Biochemist: Which surface of the target does this nanobody cover?

Structural biologist: A patch of helices, strands and loops on a VapC family toxin from a Hyphomicrobiales type II toxin-antitoxin system. All structures and binding outcomes here are computed predictions, not measurements.

Biochemist: The target sequence is: MMLLDSHVLLFLLADGGQQIGTDARQQISVAPRVFVSIASIWELEIKRGLSKLTLPVADWYSVVERGIEIIGADIDDAVRAGSLPLHHRDPFDRMIIAQALNRGLVVATRDRAFKSYGVPILWT

The starting nanobody is: EVQLVESGGGLVQPGGSLRLSCAASGFTFSGYLFSWVRQAPGKGLEWIGRIDRSGSTDYNPSLKSLVTISRDNSKNTLYLQMNSLRAEDTATYYCATNDPRLIIYFRLHYWGQGTTVTVSS

Predicted structure:
């Protein structure tokens, strides 16, 4: 079971994931479940509000209707995210790492900093 | 309703060849990508390969020399050609397709019931 980082989600929304490597696409295609963190939605909305990003999505509920499973953050996620070693400072990526560790998920990412936390990684 | 039905399984001798078929109905076949996946007894799923709408194929590197995937859009049929079969190729073979309306459009959403291939003397 997999958790996508924010950049992978953006690639999927922008052009259907053309930039995702062949091995990663294959493993995502057969994965039992693929999740997106609520933190990724929060991060992307911040970037949209700052005019740093154009999203092809006006309504995140329509994204869910089109097969995206979103996981929320709980107390255990927040505690772990706050206490992670300082290999990565981005609070959104720290939440994604925490959620993956707490749930035993593989993170789909190209960010090498995720490796430092011992989370299983699918390199995109 | 989307339906996929595999056929062509059976008993085959080591070193032999076999062609599996997947008959599709309930959707516009030419608009979809397809994959073959297999499961040996007591093992997990193993992805064999895929074929996109244009006929371009990608294969599991460990199987690439042994398999060929093709499609015939006029017959709504997907094929898997297997050569030089060994006992380790004994498995249930599934065809599967995506739902192009989904965000992760390349995920395998619809599956057939499978056809069993037994490679044995």
């Amino acid at each position: 079971m997999m958790l996508l980082d924010s950049h992978v989600l953006l690639f999927l929304l922008a052009d259907g994931g053309q930039q995702i490597g062949t091995d990663a696409r294959q493993q995502i295609s057969v994965a039992p479940r693929v999740f997106v963190s609520i933190a990724s939605i929060w991060e992307l909305e911040i970037k949209r509000g700052l005019s740093k990003l154009t999203l092809p999505v006006a309504d995140w509920y329509s994204v869910v209707e089109r097969g995206i499973e979103i996981i929320g953050a709980d107390i255990d996620d927040a505690v772990r995210a706050g206490s992670l070693p300082l290999h990565h400072r981005d609070p959104f990526d720290r939440m994604i790492i925490a959620q993956a560790l707490n749930r035993g998920l593989v993170v789909a990412t190209r960010d090498r900093a995720f490796k430092s936390y011992g989370v299983p990684i699918l390199w995109t | 309703e989307v339906q996929l039905v595999e056929s062509g399984g059976g008993l085959v001798q080591p070193g032999g060849s076999l062609r599996l078929s997947c008959a599709a109905s309930g959707f516009t076949f030419s608009g979809y990508l397809f994959s073959w996946v297999r499961q040996a007894p007591g093992k997990g799923l193993e992805w064999i390969g895929r074929i996109d709408r244009s006929g371009s194929t990608d294969y599991n590197p460990s199987l690439k020399s042994l398999v060929t995937i093709s499609r015939d859009n006029s017959k709504n049929t997907l094929y898997l050609q297997m050569n030089s079969l060994r006992a380790e190729d004994t498995a249930t073979y599934y065809c599967a397709t995506n739902d192009p309306r989904l965000i992760i459009y390349f995920r395998l959403h619809y599956w057939g019931q499978g056809t069993t291939v037994t490679v044995s003397s």

Numbering runs sequentially along each chain, without an antibody scheme, and the baseline is the best design so far. The first mutant changes the binder's CDR3 loop with Arg101Lys, Leu102Ser and His109Lys. What is the impact on binding strength?

Structural biologist: Arg101 hydrogen-bonds through its backbone to target Arg66, Leu102 rests against that same arginine, and His109 has no lasting contact. Predicted binding strength decreases sharply. The mutant has no reliable bound arrangement, so no single change can be blamed.

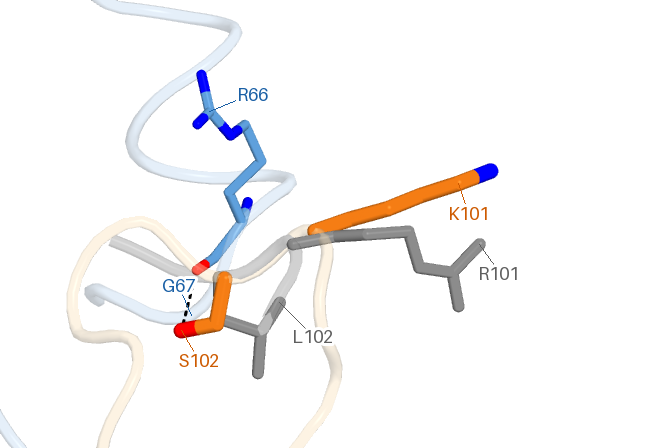
Leu102Ser and Arg101Lys near target Arg66 and Gly67, with old side chains gray, new ones orange and target residues blue. Only one of the repeated predictions is pictured each time, with dashes for its possible hydrogen bonds; some don't hold up in repeat predictions, and the text doesn't count them.

Biochemist: What outcome is expected from Arg101Asp, Ile103Trp and Ile104Met?

Structural biologist: Besides Arg101's bond to target Arg66, this involves Ile103, against target Leu13, Arg66 and Ile68, and Ile104, against target Leu12, Val34 and Ile68. Binding is likely much impaired relative to the baseline. No convincing placement emerges, and the charge reversal cannot be separated from the two changes in shape.

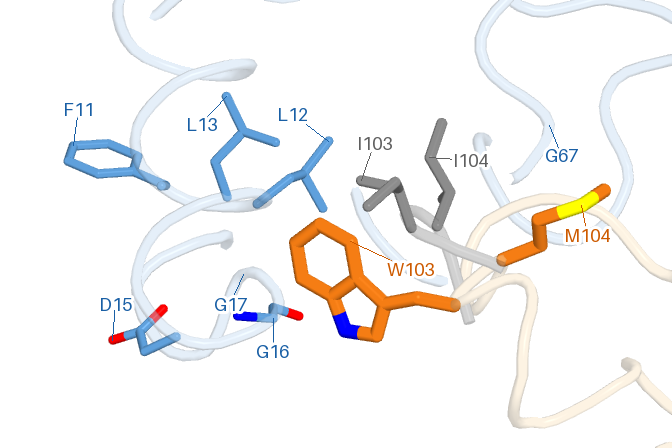
Ile103Trp and Ile104Met, overlaid on the baseline pose, near target Leu12, Leu13 and Gly67.

Biochemist: What happens to binding with Ile103Trp, Tyr105Asp and Phe106Tyr?

Structural biologist: Ile103 also shares a backbone hydrogen bond with target Arg66. Tyr105 touches target Gly16 and bonds to Arg25, while Phe106 nestles among target Leu12, Arg25, Ile28 and Ser29. Binding likely goes far down. The modelled complex is too uncertain to show why, though added polarity may suit this patch poorly.

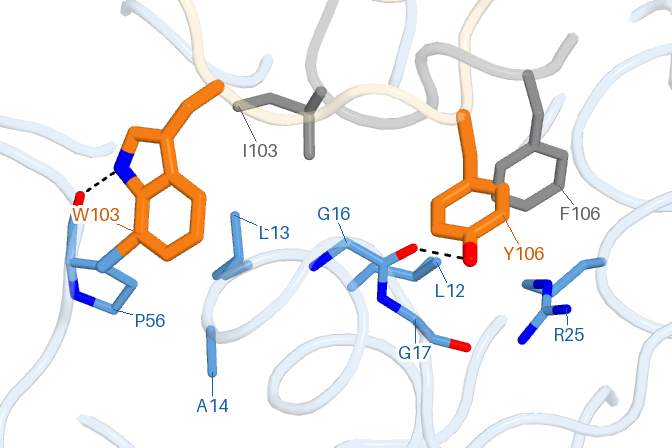
Phe106Tyr and Ile103Trp near target Leu12, Leu13 and Arg25.

Biochemist: Does the mutant with Leu102His, Ile103Tyr and Arg107Lys retain less affinity than the baseline?

Structural biologist: Leu102 and Ile103 both lean on target Arg66. Arg107 bonds to the backbone of target Ile28, Ala31 and Pro32 and touches Ile28, Ser29 and Val34. No, the mutant is predicted to hold more, and it becomes the baseline.

His102 bonds to the backbone of target Gly67. Tyr103 keeps isoleucine's contacts and adds target Val63 and Gly67, while Lys107 retains target Ala31, Pro32 and Val34. Ile104 shifts from target Ile68 to Ile28, and framework Trp111 meets target Val30. The ring at 103 may fill space better, but the changes share the credit.

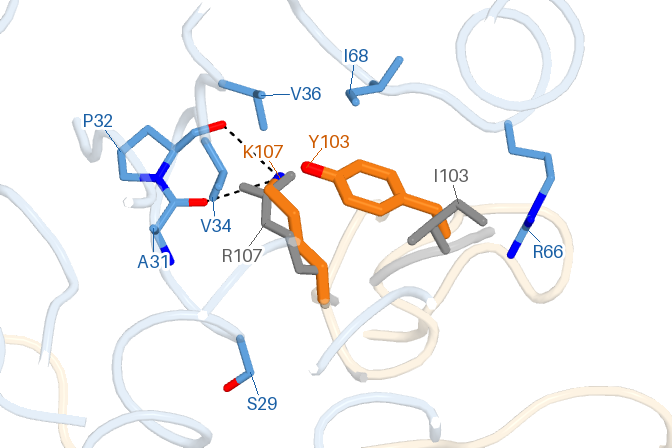
Ile103Tyr and Arg107Lys near target Ala31, Pro32, Val34, Arg66 and Ile68.

Biochemist: Do His102Ser, Tyr103Ile and Lys107Arg make the binder stickier?

Structural biologist: His102 and Tyr103 both contact target Gly67, and Lys107 bonds to target Ala31 and Pro32. No, it is predicted to be far less sticky. Ser102 bonds to the backbone of target Arg66, and Arg107 keeps lysine's bonds. Ile103 lacks both the Gly67 contact and the backbone bond to Arg66, so looser anchoring on this stretch of target may contribute.

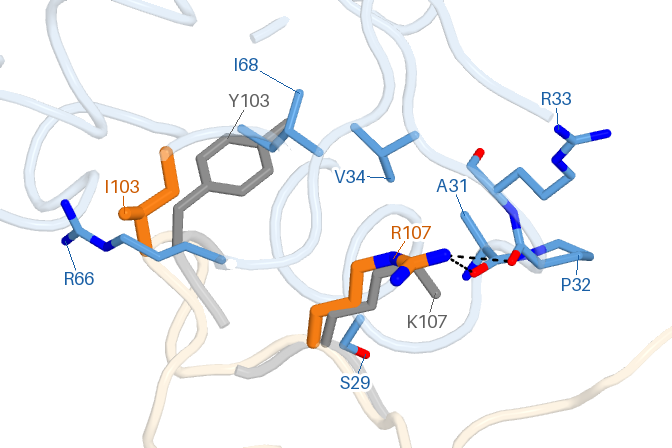
Tyr103Ile and Lys107Arg near target Ser29, Pro32, Val34 and Arg66.

Biochemist: Does a mutant with His102Ser, Tyr105Pro and Lys107Arg hold on more tightly?

Structural biologist: His102 bonds to target Gly67, Tyr105 lies against target Gly16, and Lys107 reaches target Ala31 and Pro32. Seemingly not; its predicted grip loosens greatly. Ser102 again bonds to target Arg66, and Pro105 and Arg107 keep those old partners. However, Tyr103 loses target Gly67 and Ile68, which suggests the loop sits less snugly.

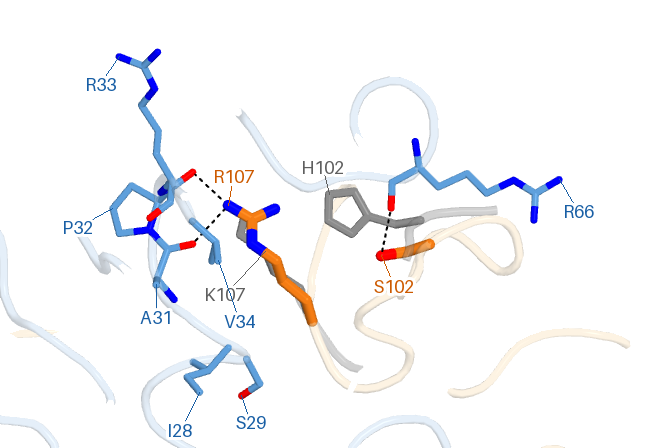
Lys107Arg and His102Ser near target Ala31, Pro32, Val34 and Arg66.

Biochemist: How do Arg101Leu, Phe106Val and Leu108Thr affect binding strength?

Structural biologist: Arg101 now only grazes target Arg66, Phe106 sits against target Leu12 and Ile28, and Leu108 pairs backbones with target Ser29. Computed binding strength decreases steeply, with no dependable pose. Losing the aromatic ring is a plausible cause, though this mutant doesn't isolate it.

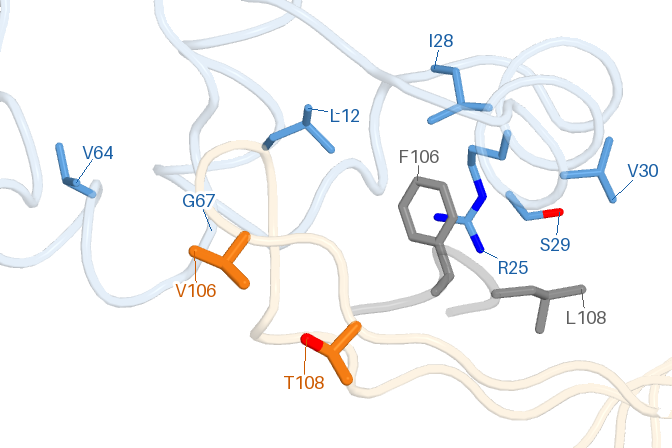
Phe106Val and Leu108Thr, overlaid on the baseline pose, near target Leu12, Arg25, Ile28 and Ser29.

Biochemist: What is expected of Ile104Met alone?

Structural biologist: Ile104 fits among target Leu12, Ile28 and Val34. Binding is likely severely impaired relative to the baseline. Methionine keeps Leu12 and Val34 but loses Ile28. His102 also loses its bond to target Gly67, and Tyr103 its contact there. Both side chains are hydrophobic, so isoleucine's compact, branched shape probably helps seat the loop.

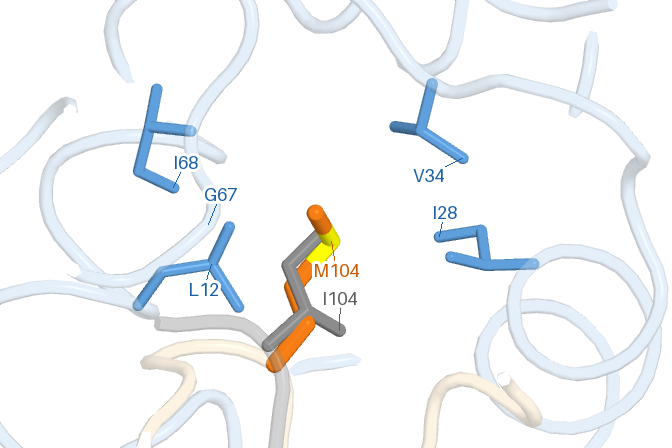
Ile104Met near target Leu12, Ile28 and Val34.

Biochemist: What happens with Arg101Ser, Tyr103Leu and Lys107Arg?

Structural biologist: Arg101 brushes target Arg66, Tyr103 spans target Leu13, Val63 and Arg66 through Ile68, and Lys107 bonds to target Ala31 and Pro32. Binding likely drops a long way. Ser101 stays peripheral and Arg107 gains target Ile28 and Ser29, but Leu103 misses target Val63 and Gly67. Arginine's extra contacts apparently cannot offset what is lost, perhaps the fuller packing at 103.

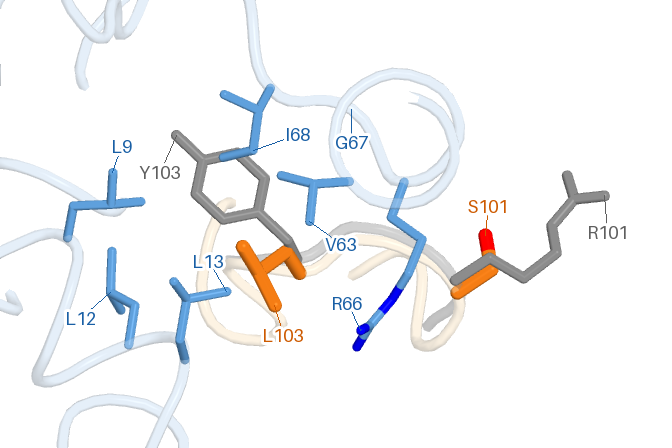
Tyr103Leu and Arg101Ser near target Leu13, Val63, Arg66 and Gly67.

Biochemist: Does Phe106Val by itself retain less affinity?

Structural biologist: The ring contacts target Leu12, Arg25, Ile28 and Ser29. Yes, the mutant is predicted to retain far less, and it finds no trustworthy placement. Valine is probably too short to bridge these helical residues.

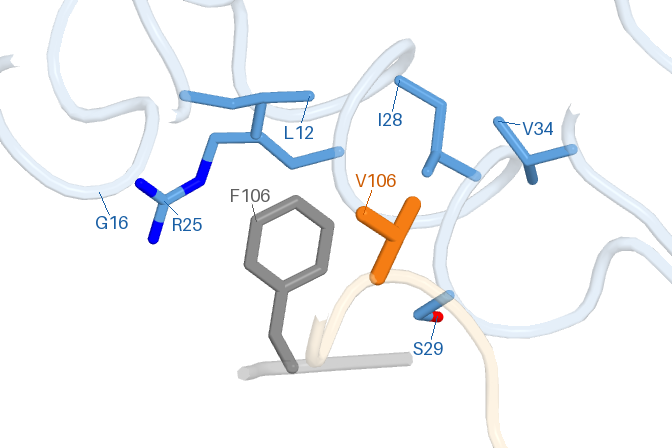
Phe106Val, overlaid on the baseline pose, near target Leu12, Arg25, Ile28 and Ser29.

Biochemist: Is the binder stickier with Tyr103Arg, Ile104His and Tyr105His?

Structural biologist: Tyr103 covers target Leu13 and Val63, Ile104 covers target Leu12, Ile28 and Val34, and Tyr105 touches target Gly16. No, it is modelled as much less sticky. Its contacts are uncertain, but burying charged or polar groups against this greasy surface is presumably costly.

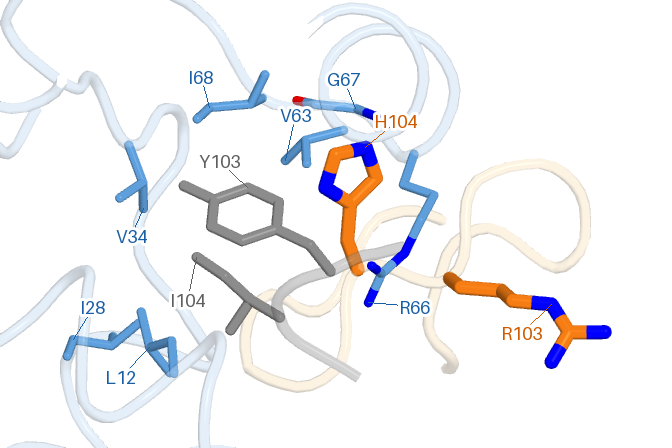
Tyr103Arg and Ile104His, overlaid on the baseline pose, near target Leu12, Val34, Val63 and Arg66.

Biochemist: Does the Phe106Arg mutant hold on more tightly?

Structural biologist: Phe106 lies against target Arg25 as well as Leu12, Ile28 and Ser29. Seemingly not; the computed grip loosens drastically, leaving no well-defined complex. Arginine has length, but would probably put a positive charge beside hydrophobic residues and another arginine.

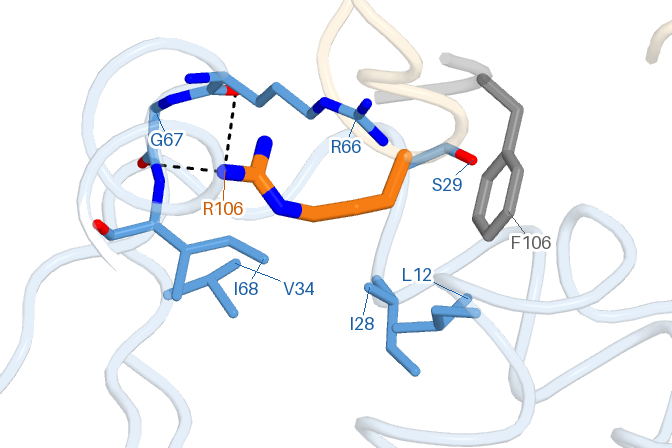
Phe106Arg near target Leu12, Ile28 and Ser29.

Biochemist: What is the impact of Tyr103Trp?

Structural biologist: Tyr103 touches target Leu13, Val63, Arg66, Gly67 and Ile68, pairing backbones with Arg66. Predicted binding strength increases, making this the baseline. Tryptophan keeps all those contacts and adds target Leu4, Leu9, Leu12 and Val36, although His102 loses its bond to target Gly67. The larger ring seems to fill a hydrophobic pocket more completely. The earlier mutants containing Trp103 may therefore have suffered from their accompanying changes or different background.

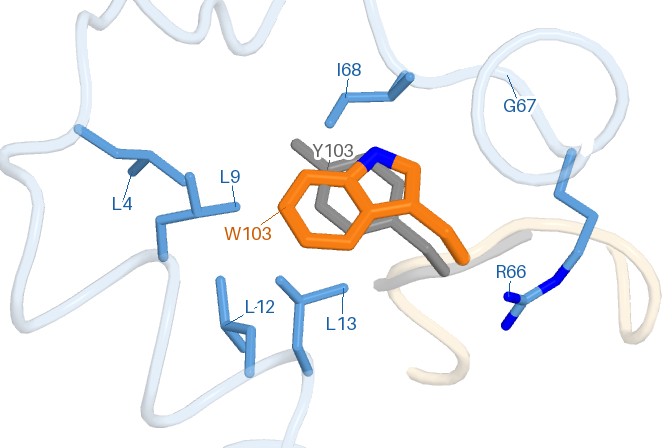
Tyr103Trp near target Leu4, Leu9, Leu12 and Leu13.

Biochemist: What outcome is expected for Arg50Tyr, in the binder's CDR2?

Structural biologist: Arg50 sits near target Arg25, another positive charge. Binding is likely comparable to the baseline, so the change is not kept. Tyr50 makes no persistent contact, while binder Val37 picks up target Val30. The repulsion it removes is probably minor.

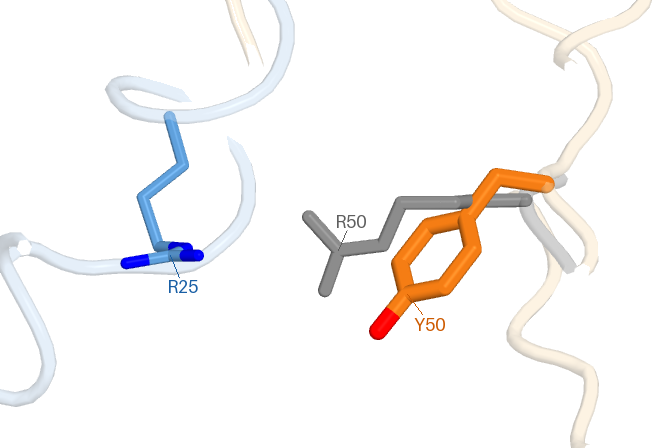
Arg50Tyr near target Arg25.

Biochemist: What happens to binding with Arg101Gln?

Structural biologist: Arg101 only skims target Arg66. Binding likely stays put, and so does the baseline. Glutamine makes equally little contact, suggesting this side chain contributes little.

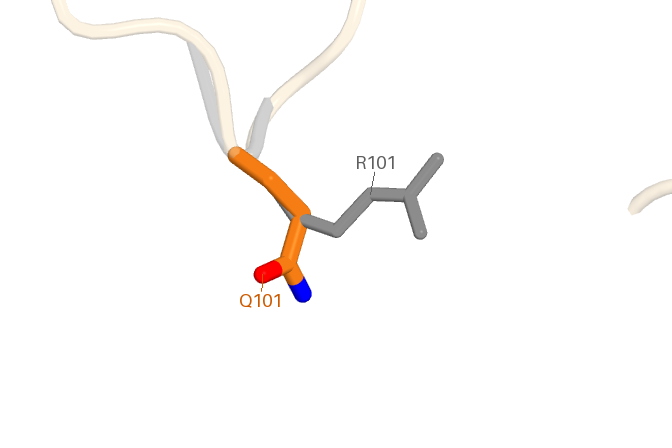
Arg101Gln, with no target residue close enough to be drawn.

Biochemist: Which design is best overall?

Structural biologist: The one carrying Leu102His, Ile103Trp and Arg107Lys. It is predicted to bind far better than the start, with moderate confidence in its interface. Its sequence is: EVQLVESGGGLVQPGGSLRLSCAASGFTFSGYLFSWVRQAPGKGLEWIGRIDRSGSTDYNPSLKSLVTISRDNSKNTLYLQMNSLRAEDTATYYCATNDPRHWIYFKLHYWGQGTTVTVSS

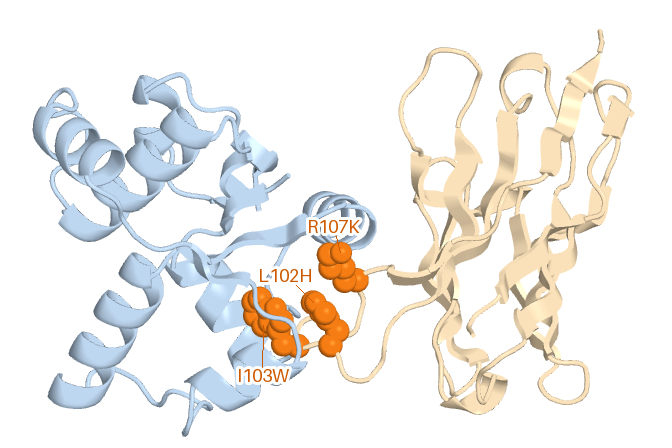
The final complex, with the target pale blue, the binder pale orange and side chains that differ from the start as orange spheres.

Biochemist: So what does this target want from a binder?

Structural biologist: The predictions favor a CDR3 with three fitted hydrophobic side chains. Position 103 suits a large aromatic, best of all tryptophan among those tried, reaching the target's leucine-rich pocket. Position 104 suits branched isoleucine against target Leu12, Ile28 and Val34, and 106 suits phenylalanine across the target's helical surface.

Around them, hydrogen bonds reach the target backbone from the backbones of binder residues 103 and 108 and from Lys107. His102 and Lys107 belong to the favored combination, though neither is tested alone, and Tyr105 meets target Gly16 and Arg25. Binder positions 50 and 101 look more tolerant. The predictions argue against shrinking or charging 106, methionine at 104, and combinations that shrink 103 or put charged and polar groups into the hydrophobic core.